Scientist: Which surface of the target does this nanobody cover?

Colleague: A patch of strands and adjoining loops, mixing hydrophobic and acidic side chains, on the PRC barrel domain of ribosome maturation factor RimM from Hahella chejuensis. All structures and binding effects here are computed predictions, not experimental findings.

Scientist: The target sequence is: EGEYYWRQLEGLTVFTSEGVNIGRVSHLIETGANDVLVVIGSAESIDKRERLIPYLPGQFIENIDLDKNLMVVDWDPDF

The starting nanobody is: EVQLVESGGGVVQPGGSLRLSCAASGFTFSDNSMYWYRQAAGIERELIARISRFNNTKYVDSVKGRFTISRDNSENTMYLQMNSLRAEDTGLYYCAKIDYDPLGRRGYPIWGQGTLVTVSS

Here is the predicted structure of the unmutated complex.
């Protein structure tokens, strides 16, 4: 529970907790401290910005729903 | 069918307390963030509190320190403990889940019918 292979996260649509579509997961970057989601814009998102979101379930990652192909993050879409 | 049923509203004096409940059915409650909104007369519904599936909470500034959101996943129920109530807290209180369409620009809330809170002397 709460642990996923990186391949499972690729392509998920990313919504903020307030319901704003900020794009799709392109890939993850491994760092020394934690993994980082690279979220890129899509046709459905509010813009085409690239966003780097720390992959910290229970902190910035609120929900991952592989059946609906989406993820919910606690993130300011302007950041 | 998603159903959200709010209860616990009533009339209370300023400085008083109420505890609202939201009974949920028709979806996997434990997998969903849950939300409280409120609506005063002549104003659009506003989000006031959120609780994630991990019990992480967020509040608007106007209710911080006075309201506490919580959930009981075994009972499929979310709560809002409202303390130090003020006249401006008067309104209909709705629980919600947000439904997301991965092909949509925004998710949309699914609401209950609301429970009325009246704070008056």
């Amino acid at each position: 529970e709460g642990e996923y292979y990186w391949r499972q996260l690729e392509g998920l649509t990313v919504f903020t907790s307030e319901g704003v579509n900020i794009g799709r997961v392109s890939h993850l970057i491994e760092t020394g401290a934690n993994d980082v989601l690279v979220v890129i814009g899509s046709a459905e998102s509010i813009d085409k910005r690239e966003r780097l979101i720390p992959y910290l379930p229970g902190q910035f990652i609120e929900n991952i729903d592989l059946d609906k192909n989406l993820m919910v993050v606690d993130w300011d879409p302007d950041f | 069918e998603v159903q959200l049923v709010e209860s616990g509203g009533g009339v209370v004096q300023p400085g008083g307390s109420l505890r609202l409940s939201c009974a949920a059915s028709g979806f996997t409650f434990s997998d969903n963030s849950m939300y409280w909104y409120r609506q005063a007369a002549g104003i659009e519904r506003e989000l006031i509190a959120r609780i994630s599936r991990f019990n992480n909470t967020k509040y608007v500034d106007s209710v911080k320190g006075r309201f506490t959101i919580s959930r009981d996943n075994s009972e499929n129920t979310m709560y809002l403990q409202m303390n130090s109530l003020r006249a401006e807290d008067t309104g209909l209180y709705y629980c919600a889940k947000i439904d997301y369409d991965p092909l949509g620009r925004r998710g949309y809330p699914i609401w209950g019918q609301g429970t009325l809170v009246t704070v008056s002397s």

Numbering is sequential along each chain. What does Gly107Trp do in the binder's CDR3?

Colleague: Predicted binding is weaker. Gly107 makes a backbone hydrogen bond with target Gly19, and the mutant cannot be placed reliably. That close approach may leave no room for an indole.

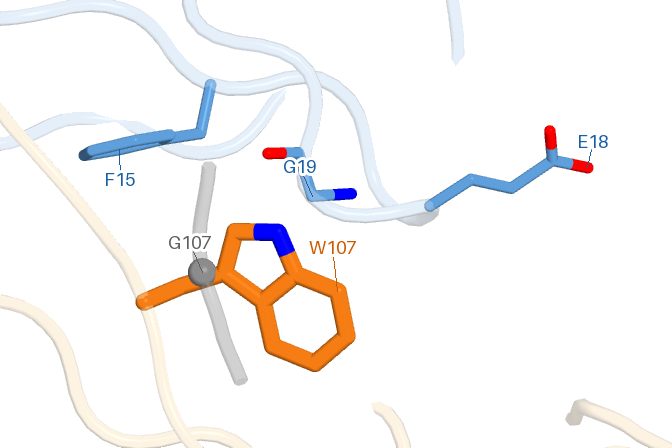
Gly107Trp near target Phe15, Glu18 and Gly19, with the old residue gray, the new one orange and the target's blue. Here and below, any dashes link polar atoms that lie close in one sampled model; only those that persist from model to model count as bonds in the text.

Scientist: And Leu103Thr, in the same loop?

Colleague: Predicted binding is about the same. Either side chain only grazes target Glu44, so leucine's bulk seems dispensable. The starting sequence remains the working design.

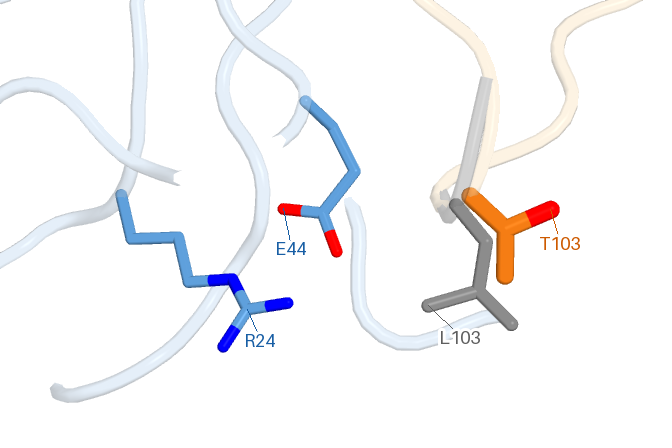
Leu103Thr near target Arg24 and Glu44.

Scientist: What about Asp101Ala?

Colleague: It leaves predicted binding essentially unchanged and is not kept. Asp101 only brushes target Phe15, suggesting its charge adds little, though the mutant's pose is uncertain.

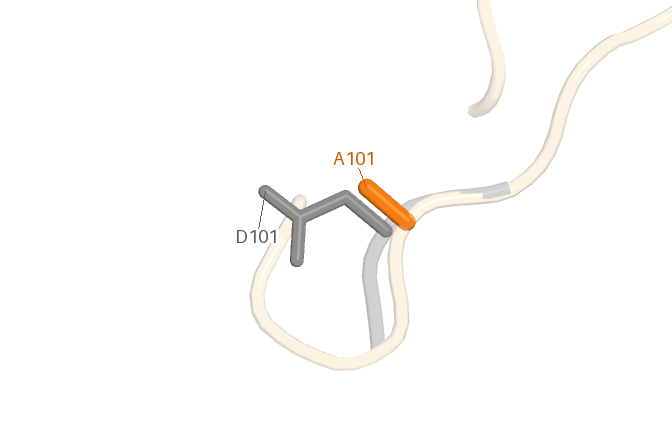
Asp101Ala, with no target residue near enough to show.

Scientist: Suppose Tyr35Pro in CDR1 comes with Gly104Tyr and Arg106Asp in CDR3?

Colleague: Predicted binding is much stronger, and this becomes the working design. Position 35 loses its hydrogen bond to target Ser17, 104 keeps its backbone bond to target Asn21, and 106 stays peripheral. Binder Arg50 trades a salt bridge with target Glu62 for one with Glu18, while Pro102 and Arg105 gain packing against target Leu70 and Ile46, respectively. CDR3 may sit better, but no single change can take the credit.

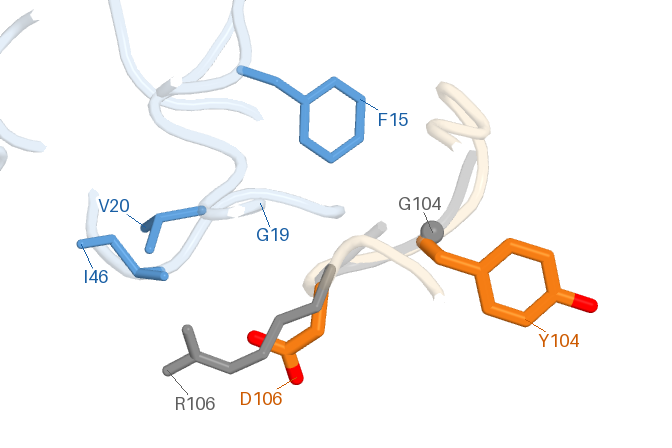
Gly104Tyr and Arg106Asp near target Phe15, Gly19, Val20 and Ile46.

Scientist: How do Ser33Asp, Ser52Thr and Tyr104Ile fare, one in each CDR?

Colleague: They make predicted binding much weaker, with no dependable pose. Ser33 hydrogen-bonds to target Glu62 in the working design, so aspartate might be repelled, though the other changes could matter too.

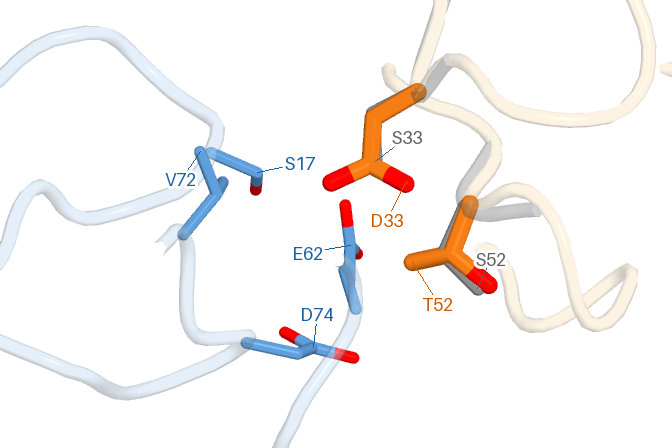
Ser33Asp and Ser52Thr, overlaid on the earlier pose, near target Ser17, Glu62 and Asp74.

Scientist: And Phe54His in CDR2, with Tyr100Met and Pro102Glu in CDR3?

Colleague: Predicted binding is far weaker, and the pose is unclear. Phe54 normally rests on target Gly58, Ile61 and Glu62, Tyr100 on target Phe15, Gly19 and Val72, and Pro102 on target Thr13 and Leu70. Disturbing all that packing together is probably too much.

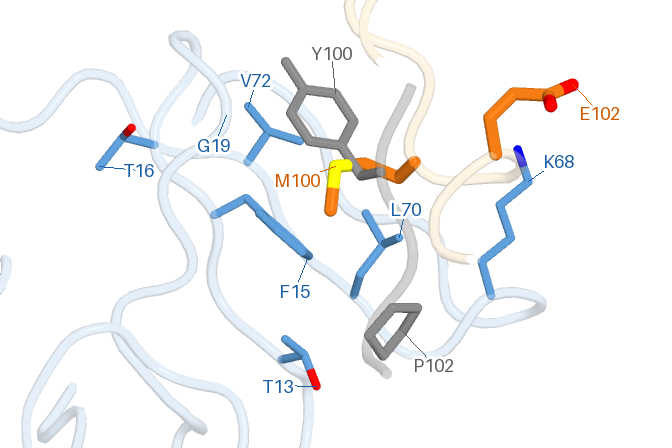
Tyr100Met and Pro102Glu, overlaid on the earlier pose, near target Thr13, Phe15, Leu70 and Val72.

Scientist: What does Tyr100Leu do alone?

Colleague: Predicted binding hardly moves, so tyrosine stays. Leucine loses the hydrogen bond to target Ser17's backbone but packs against target Phe15 and Leu70, and binder Lys58 gains a salt bridge to target Glu18. These may compensate.

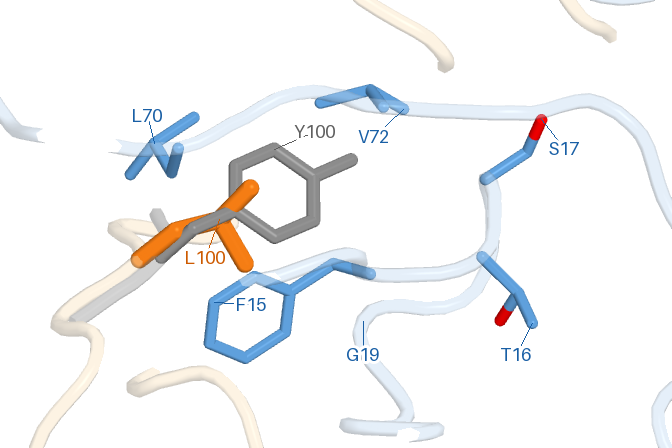
Tyr100Leu near target Phe15, Ser17, Leu70 and Val72.

Scientist: How about Lys58Gly in CDR2, with Tyr100Trp and Tyr104Val?

Colleague: That mutant has much weaker predicted binding and no trustworthy pose. In the working design, Lys58 scarcely reaches target Glu18 and Tyr104 bonds through its backbone. Tryptophan crowding target Phe15 is one possibility, but the changes cannot be separated.

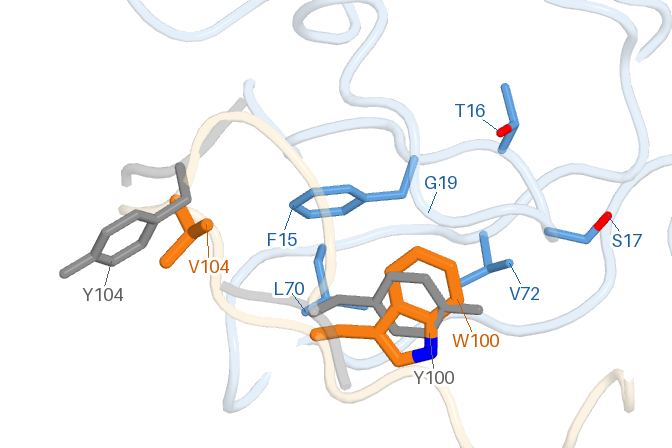
Tyr100Trp and Tyr104Val near target Phe15, Gly19 and Val72.

Scientist: What happens with Ser33Tyr in CDR1?

Colleague: Predicted binding is stronger, and the change joins the working design. Serine's hydrogen bond to target Glu62 gives way to packing on target Ser17 and Glu18, a loop the broad ring seems to cover well. Binder Arg53 also gains a backbone hydrogen bond to target Glu62, and Tyr100 settles against target Ser17.

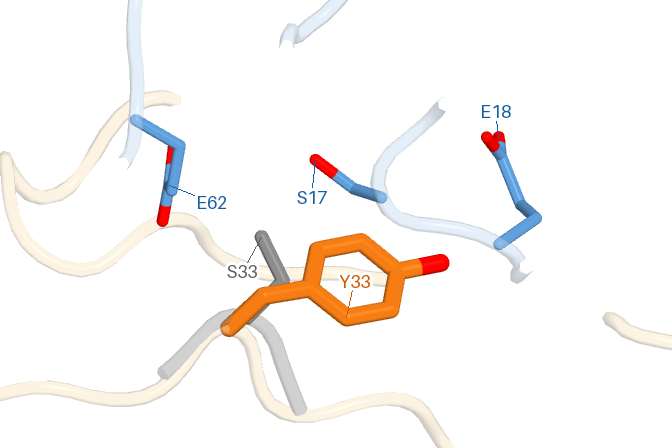
Ser33Tyr near target Ser17, Glu18 and Glu62.

Scientist: And Tyr33Ala with Asp101Tyr and Asp106Ile?

Colleague: Predicted binding becomes much weaker, and the placement is uncertain. Alanine cannot reproduce the ring's coverage of target Ser17 and Glu18. Both aspartates make only glancing contact, but replacing them could alter CDR3's shape.

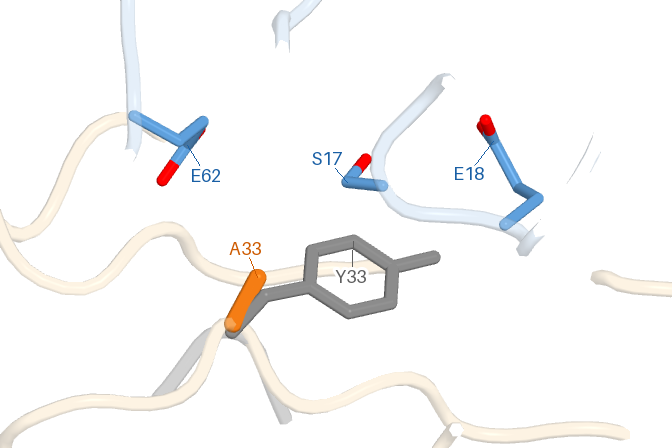
Tyr33Ala near target Ser17, Glu18 and Glu62.

Scientist: What does Asp101Pro do?

Colleague: It gives much weaker predicted binding. Proline packs against target Phe15, which aspartate only skims, but neighboring Pro102 leaves target Thr13 and Leu70 for Phe15. Since alanine is tolerated in the starting design, backbone restriction seems a likelier cause than lost charge.

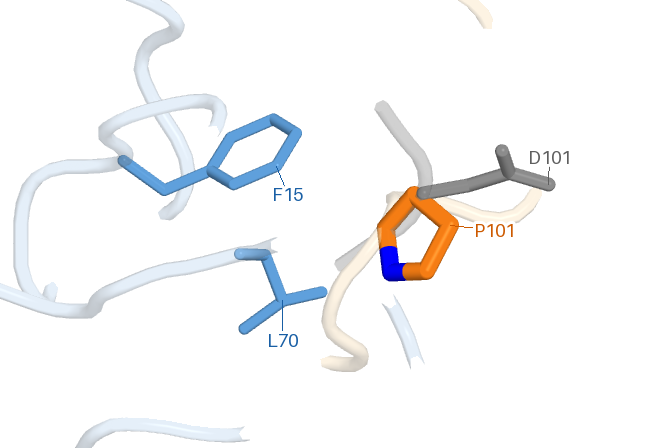
Asp101Pro near target Phe15 and Leu70.

Scientist: And Arg105Asn, further along CDR3?

Colleague: Predicted binding is far weaker. Arginine pairs backbone to backbone with target Asn21 and lies against target Ile46. Asparagine loses both contacts and meets target Glu44 instead. The long side chain may help hold the backbone in register.

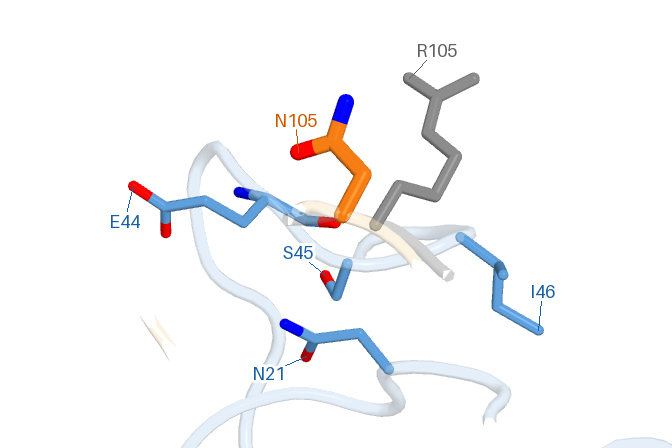
Arg105Asn near target Asn21, Glu44 and Ile46.

Scientist: What about Tyr100Phe?

Colleague: Much weaker predicted binding follows. The ring still covers target Phe15, Gly19 and Val72, but loses its packing and hydrogen bond with target Ser17, and binder Arg53 loses its backbone bond to target Glu62. The hydroxyl appears important here. Leucine may manage without one because it packs differently, or because that mutant still has Ser33.

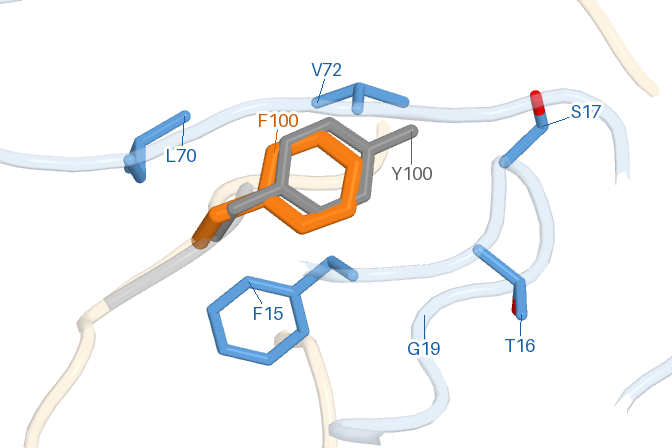
Tyr100Phe near target Phe15, Ser17, Gly19 and Val72.

Scientist: How does Tyr33Leu fare?

Colleague: Predicted binding is much weaker. Leucine contacts target Glu62 instead of Ser17 and Glu18, and binder Arg53 loses its hold on that same Glu62. Hydrophobicity alone apparently cannot replace tyrosine's reach.

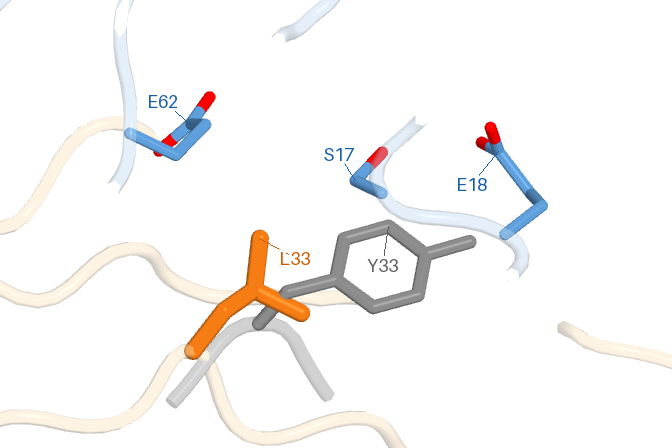
Tyr33Leu near target Ser17, Glu18 and Glu62.

Scientist: And Ile98Asp, Tyr100Met and Arg105Ser together in CDR3?

Colleague: They leave predicted binding far weaker, without a reliable pose. The side chains covering target Phe15 and Ile46 are replaced, and position 98, previously in light contact, could bring negative charge near target Glu18. Any of these might contribute.

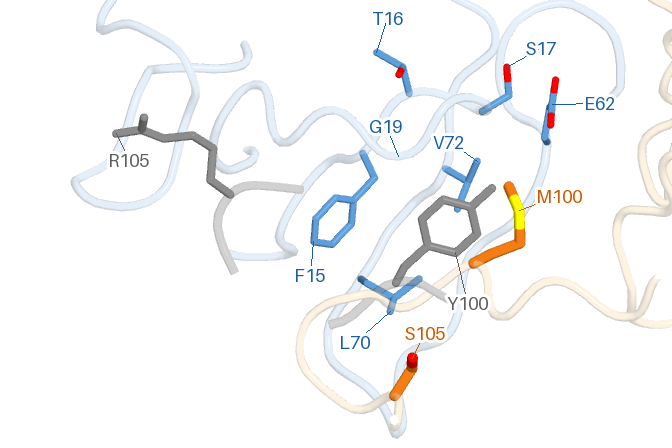
Tyr100Met and Arg105Ser near target Phe15, Ser17 and Val72.

Scientist: What does Ser52Arg do in CDR2?

Colleague: Predicted binding is weaker. Serine hardly touches target Glu62, whereas arginine forms salt bridges with target Glu18 and Asp74. However, binder Lys58 loses its own bridge to that aspartate, Arg53 its backbone bond to target Glu62, and Phe54 its packing on target Gly58. The new pairings may cost more than they add.

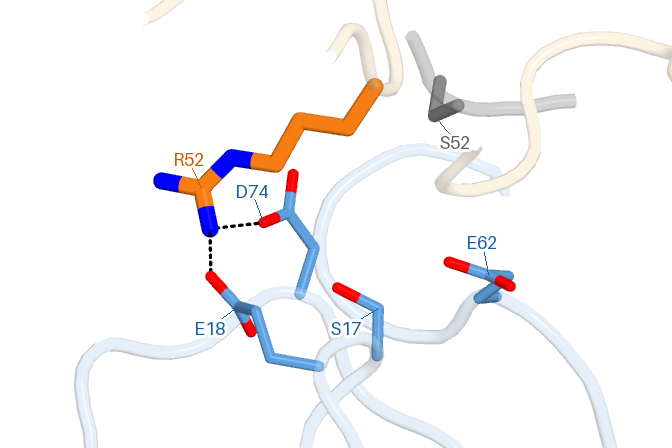
Ser52Arg near target Glu18, Glu62 and Asp74.

Scientist: And Leu103Asn in CDR3?

Colleague: Predicted binding is stronger, so the change is kept. Both residues merely brush target Glu44, and binder Pro102 loses packing on target Leu70, so the contacts do not explain the gain. Threonine's neutral result suggests polarity alone does not either.

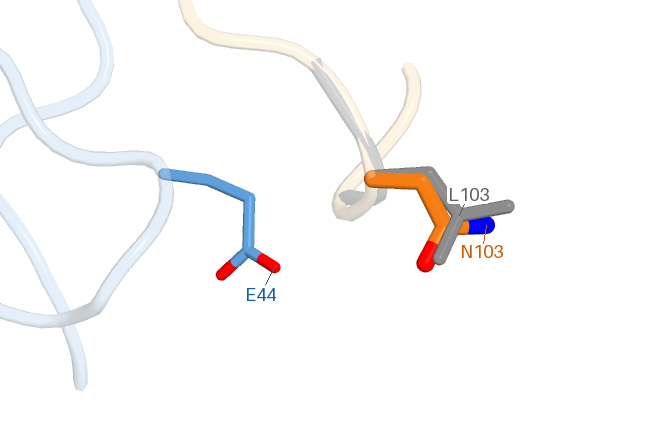
Leu103Asn near target Glu44.

Scientist: Which design comes out best overall?

Colleague: The one carrying Ser33Tyr, Tyr35Pro, Leu103Asn, Gly104Tyr and Arg106Asp. Its predicted binding is much stronger than the starting nanobody's, with moderate confidence in the modelled interface.

Its sequence is: EVQLVESGGGVVQPGGSLRLSCAASGFTFSDNYMPWYRQAAGIERELIARISRFNNTKYVDSVKGRFTISRDNSENTMYLQMNSLRAEDTGLYYCAKIDYDPNYRDGYPIWGQGTLVTVSS

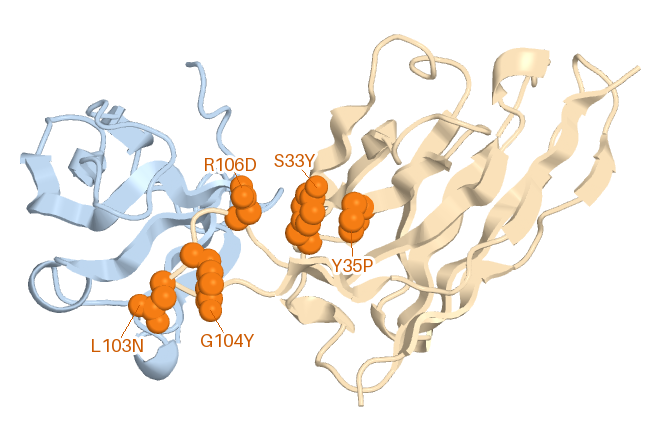
The final complex, with the target pale blue, the binder pale orange and side chains differing from the start as orange spheres.

Scientist: So what does this target want from a binder?

Colleague: The predictions favor tyrosine at binder position 33, covering target Ser17 and Glu18, together with tyrosine at 100, covering target Phe15, Leu70 and Val72 while hydrogen-bonding to target Ser17's backbone. They favor a CDR3 backbone bonded to target Gly19 and Asn21, with a small glycine at 107 and a long arginine at 105 reaching target Ile46. Asparagine is preferred at 103, for unclear reasons.

Binder Pro102 rests on target Thr13, Arg53 and Phe54 engage target Glu62, and the positive Arg50 and Lys58 pair with target Asp74, although no mutant isolates their contributions. The predictions argue against tryptophan at 107, proline at 101, leucine at 33, phenylalanine at 100, asparagine at 105, and an extra arginine at 52 that gains salt bridges at the expense of existing contacts.